Engineer: The target is an S-layer homology domain-containing protein from Solibacillus sp., possibly just one domain of it.

Target sequence: MQRANVIHGSDGYFNPEGTLTRGQFAKILSLTMGIEAKGSATFQDVKSDYWAAGYISALADCNIVGGDRGNYKPNAPVTRAQFVAMLKRALHQ

The starting minibinder, 92 residues long: MSALEKFKKVVKVIAATLPSNFADIAKAILKGMEGNGSTEEILDVLDKILEKENRKRKRKRKRKGEEPEPDNDDDEDEERRRRRRRRRRREQ

Predicted structure:
Amino acid sequence: MQRANVIHGSDGYFNPEGTLTRGQFAKILSLTMGIEAKGSATFQDVKSDYWAAGYISALADCNIVGGDRGNYKPNAPVTRAQFVAMLKRALHQ
Amino acid sequence: MSALEKFKKVVKVIAATLPSNFADIAKAILKGMEGNGSTEEILDVLDKILEKENRKRKRKRKRKGEEPEPDNDDDEDEERRRRRRRRRRREQ
Repeated sequence: MQRANVIHGSDGYFNPEGTLTRGQFAKILSLTMGIEAKGSATFQDVKSDYWAAGYISALADCNIVGGDRGNYKPNAPVTRAQFVAMLKRALHQ
Repeated sequence: MSALEKFKKVVKVIAATLPSNFADIAKAILKGMEGNGSTEEILDVLDKILEKENRKRKRKRKRKGEEPEPDNDDDEDEERRRRRRRRRRREQ
């Protein structure tokens, strides 16, 4: 199943027919832009040992992603509006 | 490499890996990149797509009579205003 392979460093083996979570998108965006996963921003629902925590924090420090009231929702699907908004912010980098 | 060139690379990679429900958005952005490909033209494409998506969400909620729920990043303008207010308070 692709879920285990995605975590294990098979970054190019993403299921294009499945859902894209906000954590997965953060990883793709961070890696593709060459942003180091060394952010300082924190979210209540993203523990420091969460697999995408570094990507999420790095994007938040760049103002590419935001949360709502301290929550990021890394396992929620990315909406179409969120997808476009994050890309727009990335273009401003 | 310029920020625009990095962004174009990001969109191409993402378009190859995205679920099919984002394919139309990725194609629209790639098509805008093939013309003059300026930052302003690409921003116009993104702004128009975001505006359409936000209008669809507001109409769906209004038709069902449901109260709007806050979205993390769906309303970029409101998120910018919240960040500016928090930053100003910290500076005072």

Where does it sit on the target?

Analyst: Across hydrophobic residues on the target's helices, bordered by loops and charged side chains. All structures and outcomes here are computed predictions rather than measurements.

Engineer: Will the target be bound less tightly with alanine in place of the binder's Val10?

Analyst: No, more tightly, the prediction says, and this becomes the current lead. In helix 1, alanine keeps the target's Thr32 and Met33 but gives up Leu29. A smaller side chain may let the helix settle more comfortably.

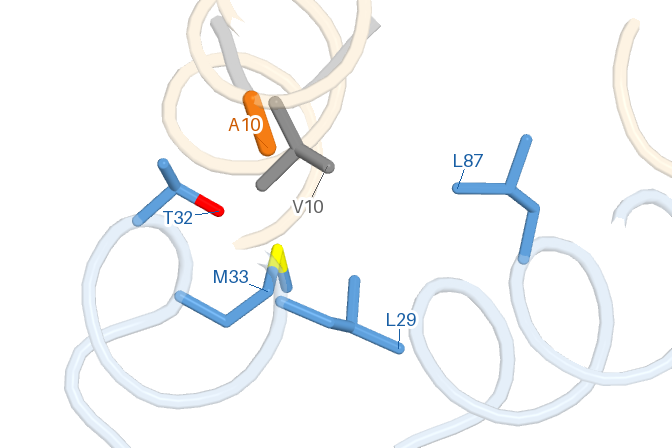
Alanine in place of Val10 near Leu29, Thr32 and Met33, with the old side chain gray, the new one orange and target residues blue. Throughout, dashed lines are the polar contacts of just the one model drawn; the text follows the consensus of the predictions, so the two can differ.

Engineer: Can tryptophan in place of Phe22, isoleucine in place of Asp73 and asparagine in place of Asp77 be regarded as beneficial?

Analyst: No, they are predicted to be inconsequential together, so the lead stays. Tryptophan covers the same target residues as phenylalanine. Helix 4 loses a backbone hydrogen bond to target Arg89 and a salt bridge to Lys88, at no apparent net cost.

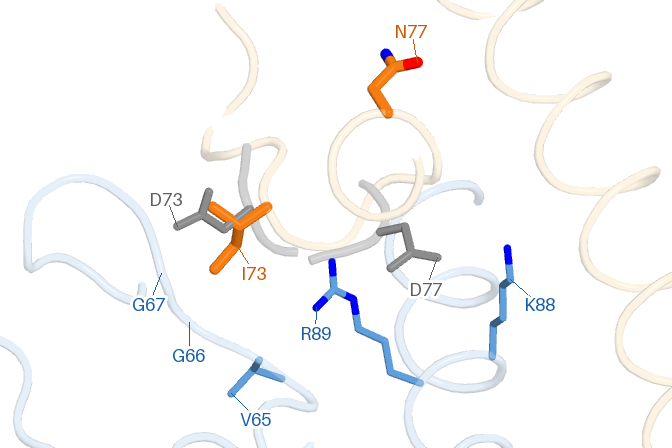
Isoleucine and asparagine in place of Asp73 and Asp77, near target Gly66, Lys88 and Arg89.

Engineer: I'm curious whether threonine in place of Asp71 holds the target more firmly than the current lead does.

Analyst: No, just as firmly in the model, and it is not kept. The loop's aspartate has no steady partner, and threonine only grazes target Asp68.

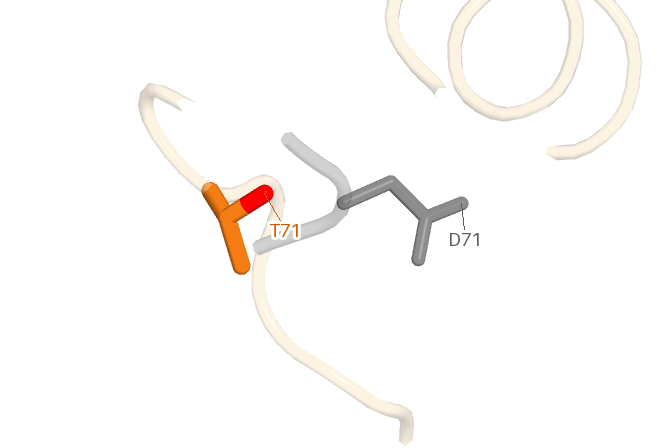
Threonine in place of Asp71, with the old binder overlaid on the new pose.

Engineer: How does methionine in place of Val11 alter recognition of the target?

Analyst: Predicted recognition is unchanged, so valine stays. Methionine rests against target Leu87, which valine hardly reaches, but packing rearranges around the binder's Ile14 and Leu18, perhaps cancelling the gain.

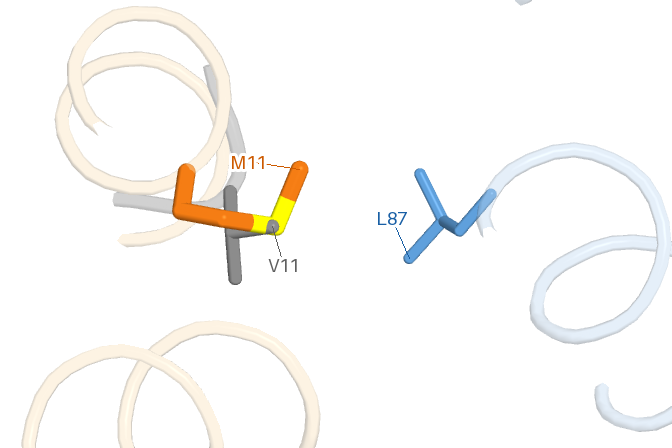
Methionine in place of Val11, beside target Leu87.

Engineer: With alanine in place of Ile25, phenylalanine in place of Ile29 and threonine in place of Asp73, is binding tightened or loosened?

Analyst: Greatly loosened, by the look of the prediction, and the lead stands. This design cannot be placed reliably, so its contacts are unknown. In the lead, both helix 2 isoleucines touch target Phe83, and Ile25 also meets Arg80 and Val84. Disturbing that patch is a plausible cause, though Asp73 contacts the target too.

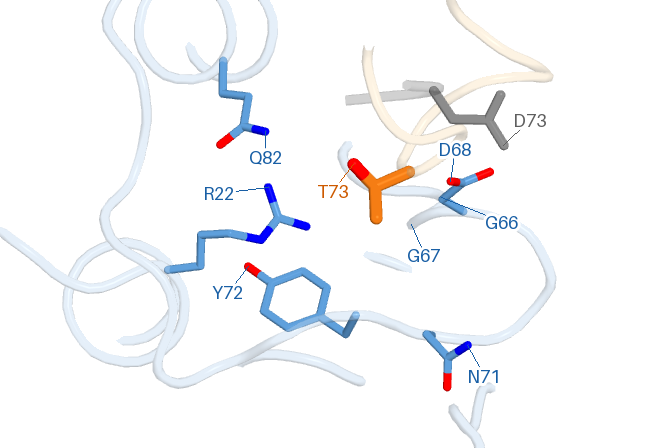
Threonine in place of Asp73, overlaid on the earlier design's pose near target Arg22, Gly66 and Gln82.

Engineer: Should I prioritize arginine in place of Lys6, leucine in place of Thr17 and glutamate in place of Asp73?

Analyst: Yes, predicted binding rises, making this the current lead. Arg6 now lies against target Met33, and the more hydrophobic Leu17 against target Phe14 and Ile28. Glu73 trades the target's Gly66 and Arg89 for a salt bridge with Arg22. Any of these could contribute.

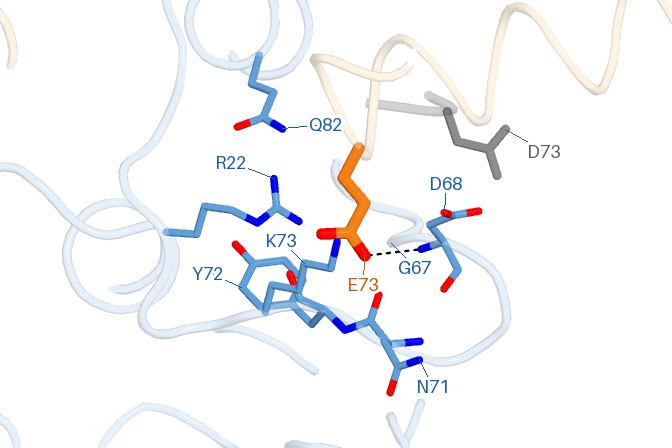
Glutamate in place of Asp73 near target Arg22, Asp68 and Gln82, with the old binder overlaid on the new pose.

Engineer: Will the target be bound less tightly with phenylalanine in place of Ile14, aspartate in place of Ile25 and serine in place of Asp71?

Analyst: Yes, less tightly, as modelled, so none is kept. The new ring reaches widely across the target's hydrophobic face, while Ser71 only brushes target Asp68. Asp25 forms a salt bridge with target Arg80 but abandons Phe83 and Val84. Putting charge beside that nonpolar patch may outweigh the added contacts.

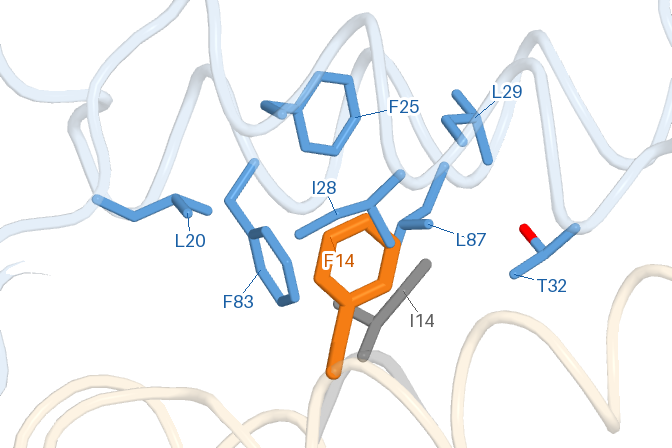
Phenylalanine in place of Ile14, among target Phe25, Ile28, Phe83 and Leu87.

Engineer: Is it beneficial to combine methionine in place of Phe7, tyrosine in place of Phe22, aspartate in place of Glu53 and lysine in place of Glu78?

Analyst: No, it is predicted to be highly detrimental, and the lead stays. The binder shifts, position 7 loses target Met33, and the shorter Asp53 retains only its salt bridge to target Arg80. Tyr22 hydrogen-bonds to the target backbone at Leu20 and Val78, while position 78 of the binder remains unengaged. No single mutation can be blamed.

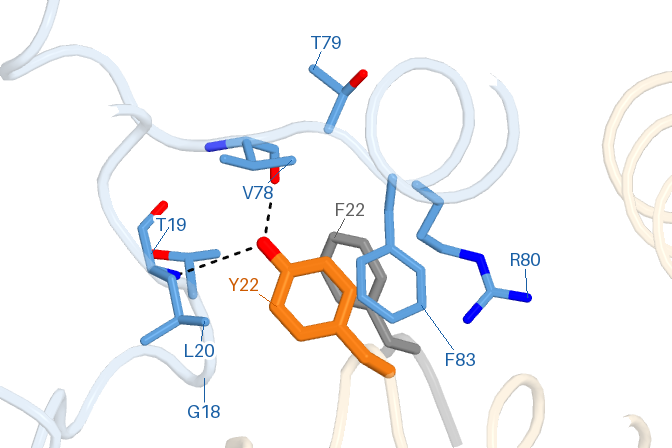
Tyrosine in place of Phe22, near target Leu20, Val78 and Phe83.

Engineer: Does alanine in place of Val11 leave the target more firmly bound?

Analyst: No, less firmly, by prediction, so valine remains. In the current lead it sits against target Leu87, and alanine seems too short to reach.

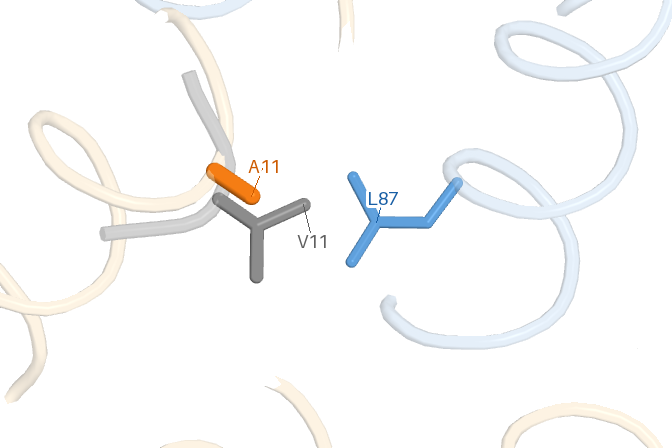
Alanine in place of Val11, beside target Leu87.

Engineer: How does recognition change with valine in place of Ile25, aspartate in place of Glu53 and alanine in place of Glu78?

Analyst: Computed recognition worsens, and the design is dropped. Val25 keeps target Phe83 but loses Arg80 and Val84. Asp53 again holds its salt bridge without the packing, and Ala78 has no steady partner. Shortening two side chains around target Arg80 probably leaves it less well covered.

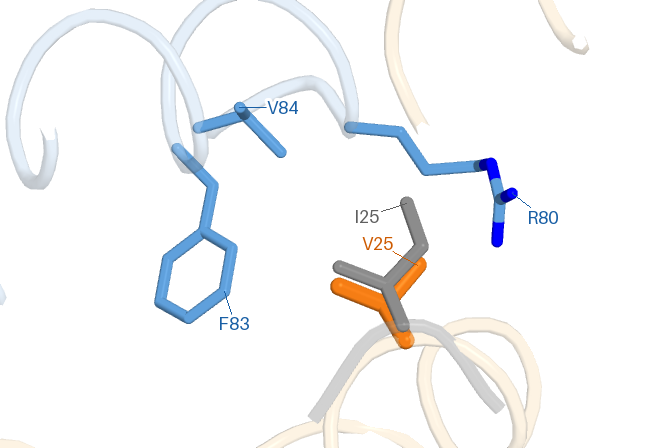
Valine in place of Ile25, near target Arg80, Phe83 and Val84.

Engineer: Is binding tightened or loosened by arginine in place of Lys9, glutamate in place of Leu43, threonine in place of Asp71 and lysine in place of Asn72?

Analyst: Tightened, going by the prediction, and this is now the current lead. In helix 3, Glu43 gives up target Leu91 but hydrogen-bonds to His92. Thr71 hydrogen-bonds to target Gln82, Lys72 makes glancing contacts, and Arg9 makes no steady ones. The binder's Glu76 and Asp77 gain salt bridges to target Arg89 and Lys88. These polar links may help collectively, though Thr71 alone makes no difference in an earlier lead.

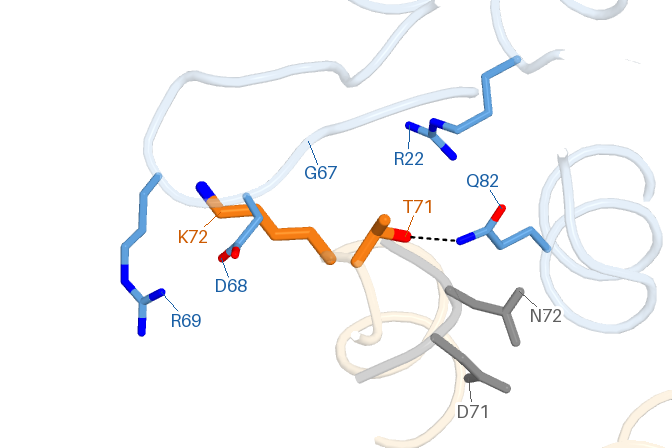
Lysine and threonine in place of Asn72 and Asp71 near target Asp68 and Gln82, with the old binder overlaid on the new pose.

Engineer: Should I prioritize glycine in place of Ser20, leucine in place of Phe22 and lysine in place of Arg88?

Analyst: No, expected binding falls, so keep the lead. Gly20 loses a backbone hydrogen bond with target Pro16, and Leu22 exchanges target Val78 and Thr79 for Leu20. Binder position 88 has no steady contact either way, which points toward the helix 2 mutations.

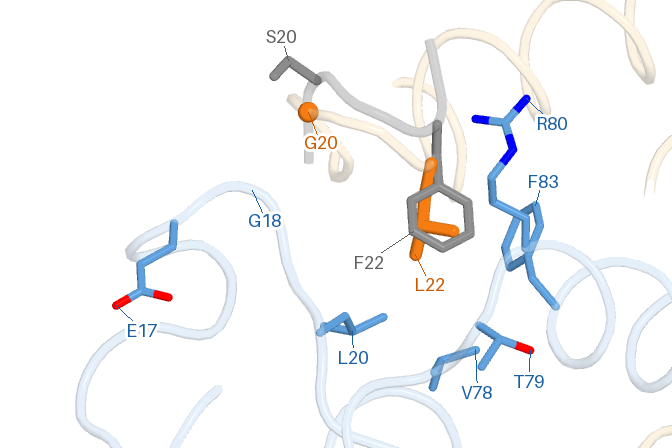
Leucine and glycine in place of Phe22 and Ser20, near target Leu20, Val78 and Phe83.

Engineer: Will the target be held less tightly with isoleucine in place of Ala10, proline in place of Asp24 and asparagine in place of Arg84?

Analyst: Yes, less tightly in the model, and the lead is unchanged. Ile10 meets the same partners as alanine, and Asn84 stays unengaged. Pro24 removes a salt bridge to target Arg80, and the binder's Asn21 loses its backbone hydrogen bond there. Proline may disturb helix 2, though added bulk at position 10 could also matter.

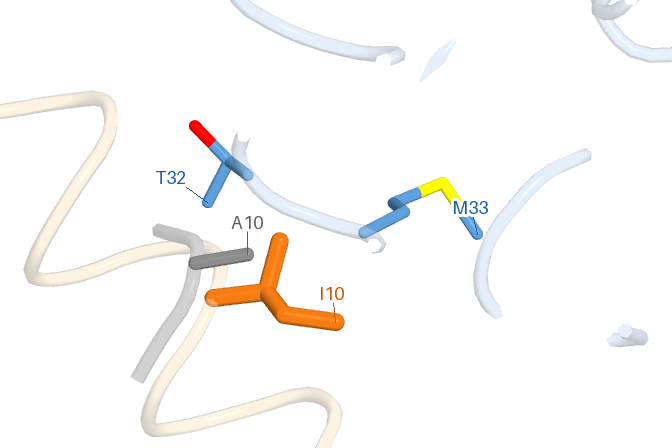
Isoleucine in place of Ala10, beside target Thr32 and Met33.

Engineer: Can I regard tryptophan in place of Arg6, asparagine in place of Ile14, tyrosine in place of Glu76 and glutamate in place of the binder's Arg80 as beneficial?

Analyst: No, the set is strongly detrimental in the prediction and is discarded. Asn14 leaves the target's Phe25 and Phe83 to hydrogen-bond with Thr32, and Tyr76 loses the salt bridge to target Arg89. Trp6 keeps target Met33, while Glu80 removes a positive charge near target Arg89. A polar residue in the hydrophobic centre is a likely cause, but it is not isolated.

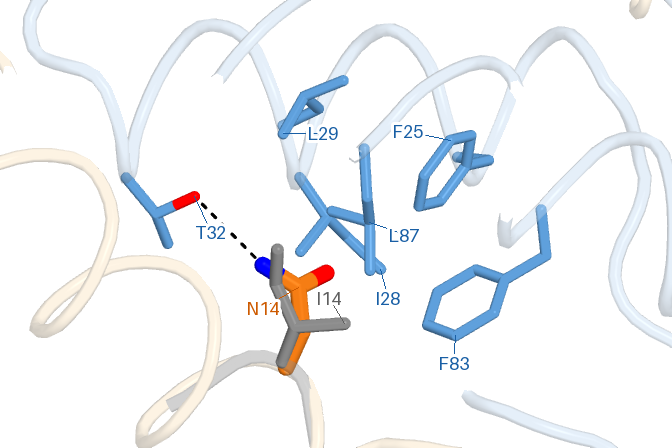
Asparagine in place of Ile14, near target Phe25, Thr32 and Phe83.

Engineer: I'm curious whether glycine in place of Ser20, by itself, gives a firmer hold.

Analyst: No, the predicted hold is less firm, so serine stays. The backbone hydrogen bond with target Pro16 disappears again. Glycine has the atoms to make that bond, so its flexibility may be unsettling the start of helix 2.

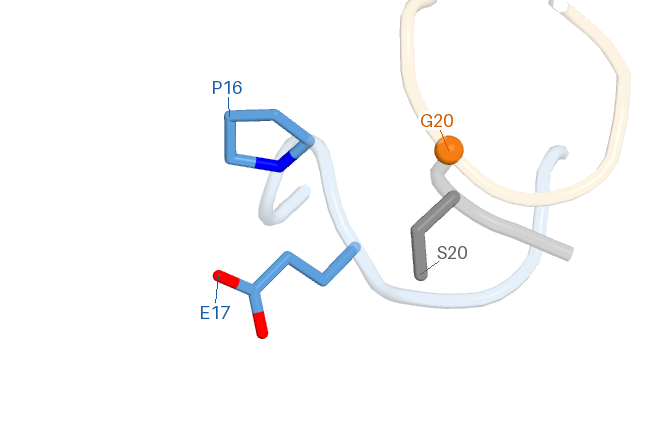
Glycine in place of Ser20, beside target Pro16 and Glu17.

Engineer: What does leucine in place of Phe7 do to recognition?

Analyst: Modelled recognition worsens sharply, and phenylalanine stays. Leucine still meets target Met33, Leu87 and Leu91 but misses Ala90, and the binder's Ala10 and Pro19 lose some packing. The ring probably fills this space better, although the contacts hardly explain so large a drop.

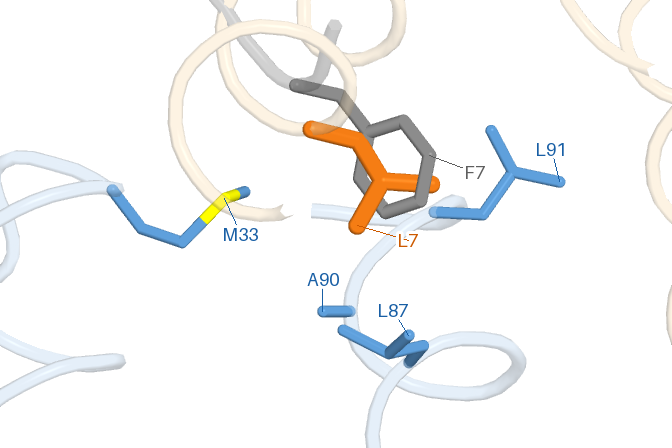
Leucine in place of Phe7, among target Met33, Leu87, Ala90 and Leu91.

Engineer: With phenylalanine in place of Ala10, arginine in place of Pro19 and glutamine in place of Arg84, does binding tighten or loosen?

Analyst: It is predicted to loosen greatly, so the lead holds. Phe10 reaches in among target Phe25, Ile28 and Leu29, the binder shifts, and its Phe7, Ile14 and Leu18 lose contacts. Arg19 gives up proline's hold on the target loop from Gly18 to Leu20, while Gln84 stays unengaged. Crowding, the lost loop contact or both may be responsible.

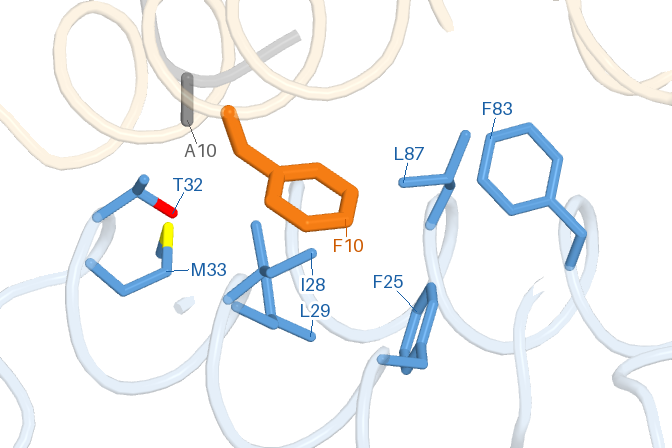
Phenylalanine in place of Ala10, among target Phe25, Ile28, Leu29 and Leu87.

Engineer: Should leucine in place of Phe22, alone, be a priority?

Analyst: No, computed binding falls, and it is not kept. Leucine again gains target Leu20 while losing Val78 and Thr79. Since tryptophan preserves those contacts, a broad ring seems better able to span this surface.

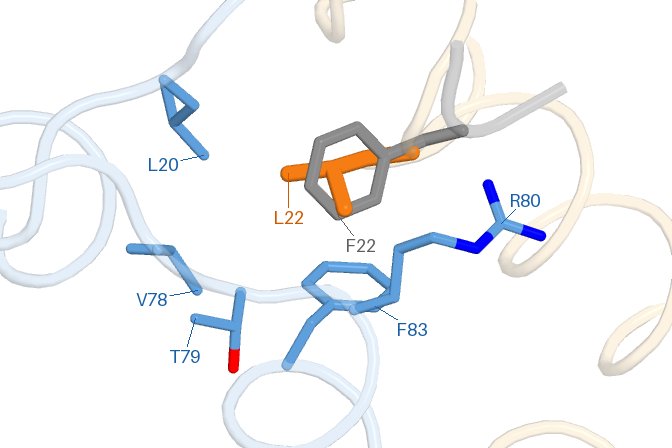
Leucine in place of Phe22, near target Leu20, Val78, Thr79 and Phe83.

Engineer: Which design is best overall?

Analyst: The current lead, predicted to bind far better than the start, with a confidently modelled interface. It carries Arg6, Arg9, Ala10, Leu17, Glu43, Thr71, Lys72 and Glu73.

Its sequence: MSALERFKRAVKVIAALLPSNFADIAKAILKGMEGNGSTEEIEDVLDKILEKENRKRKRKRKRKGEEPEPTKEDDEDEERRRRRRRRRRREQ

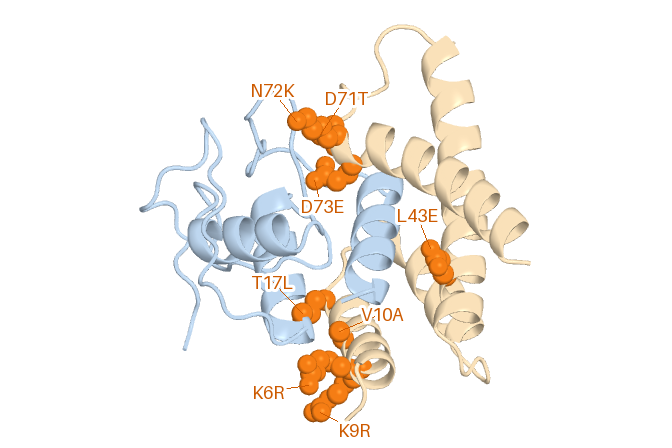
The final complex, with the target pale blue, the binder pale orange and side chains that differ from the start as orange spheres.

Engineer: So what does this target want from a binder?

Analyst: The predictions favor a closely fitted hydrophobic centre. On helix 1, that means Phe7 against target Met33, Leu87, Ala90 and Leu91, a small alanine at position 10, and enough side chain at 11 to reach target Leu87. On helix 2, they favor Ser20 over glycine and a nonpolar ring at 22. Ile14 and Ile25 around target Phe83, and Pro19 on the target's loop, also look worth keeping, though that evidence comes from combined mutations.

Around the centre, the favored design pairs acids with the target's basic residues: Asp24 and Glu53 with Arg80, Asp47 and Asp77 with Lys88, Glu73 with Arg22, and Glu76 with Arg89. Their individual worth is less certain. The predictions argue against replacing Phe7 or Phe22 with leucine and, more tentatively, against bulk at position 10, a polar residue at 14, and a shorter or charged one at 25.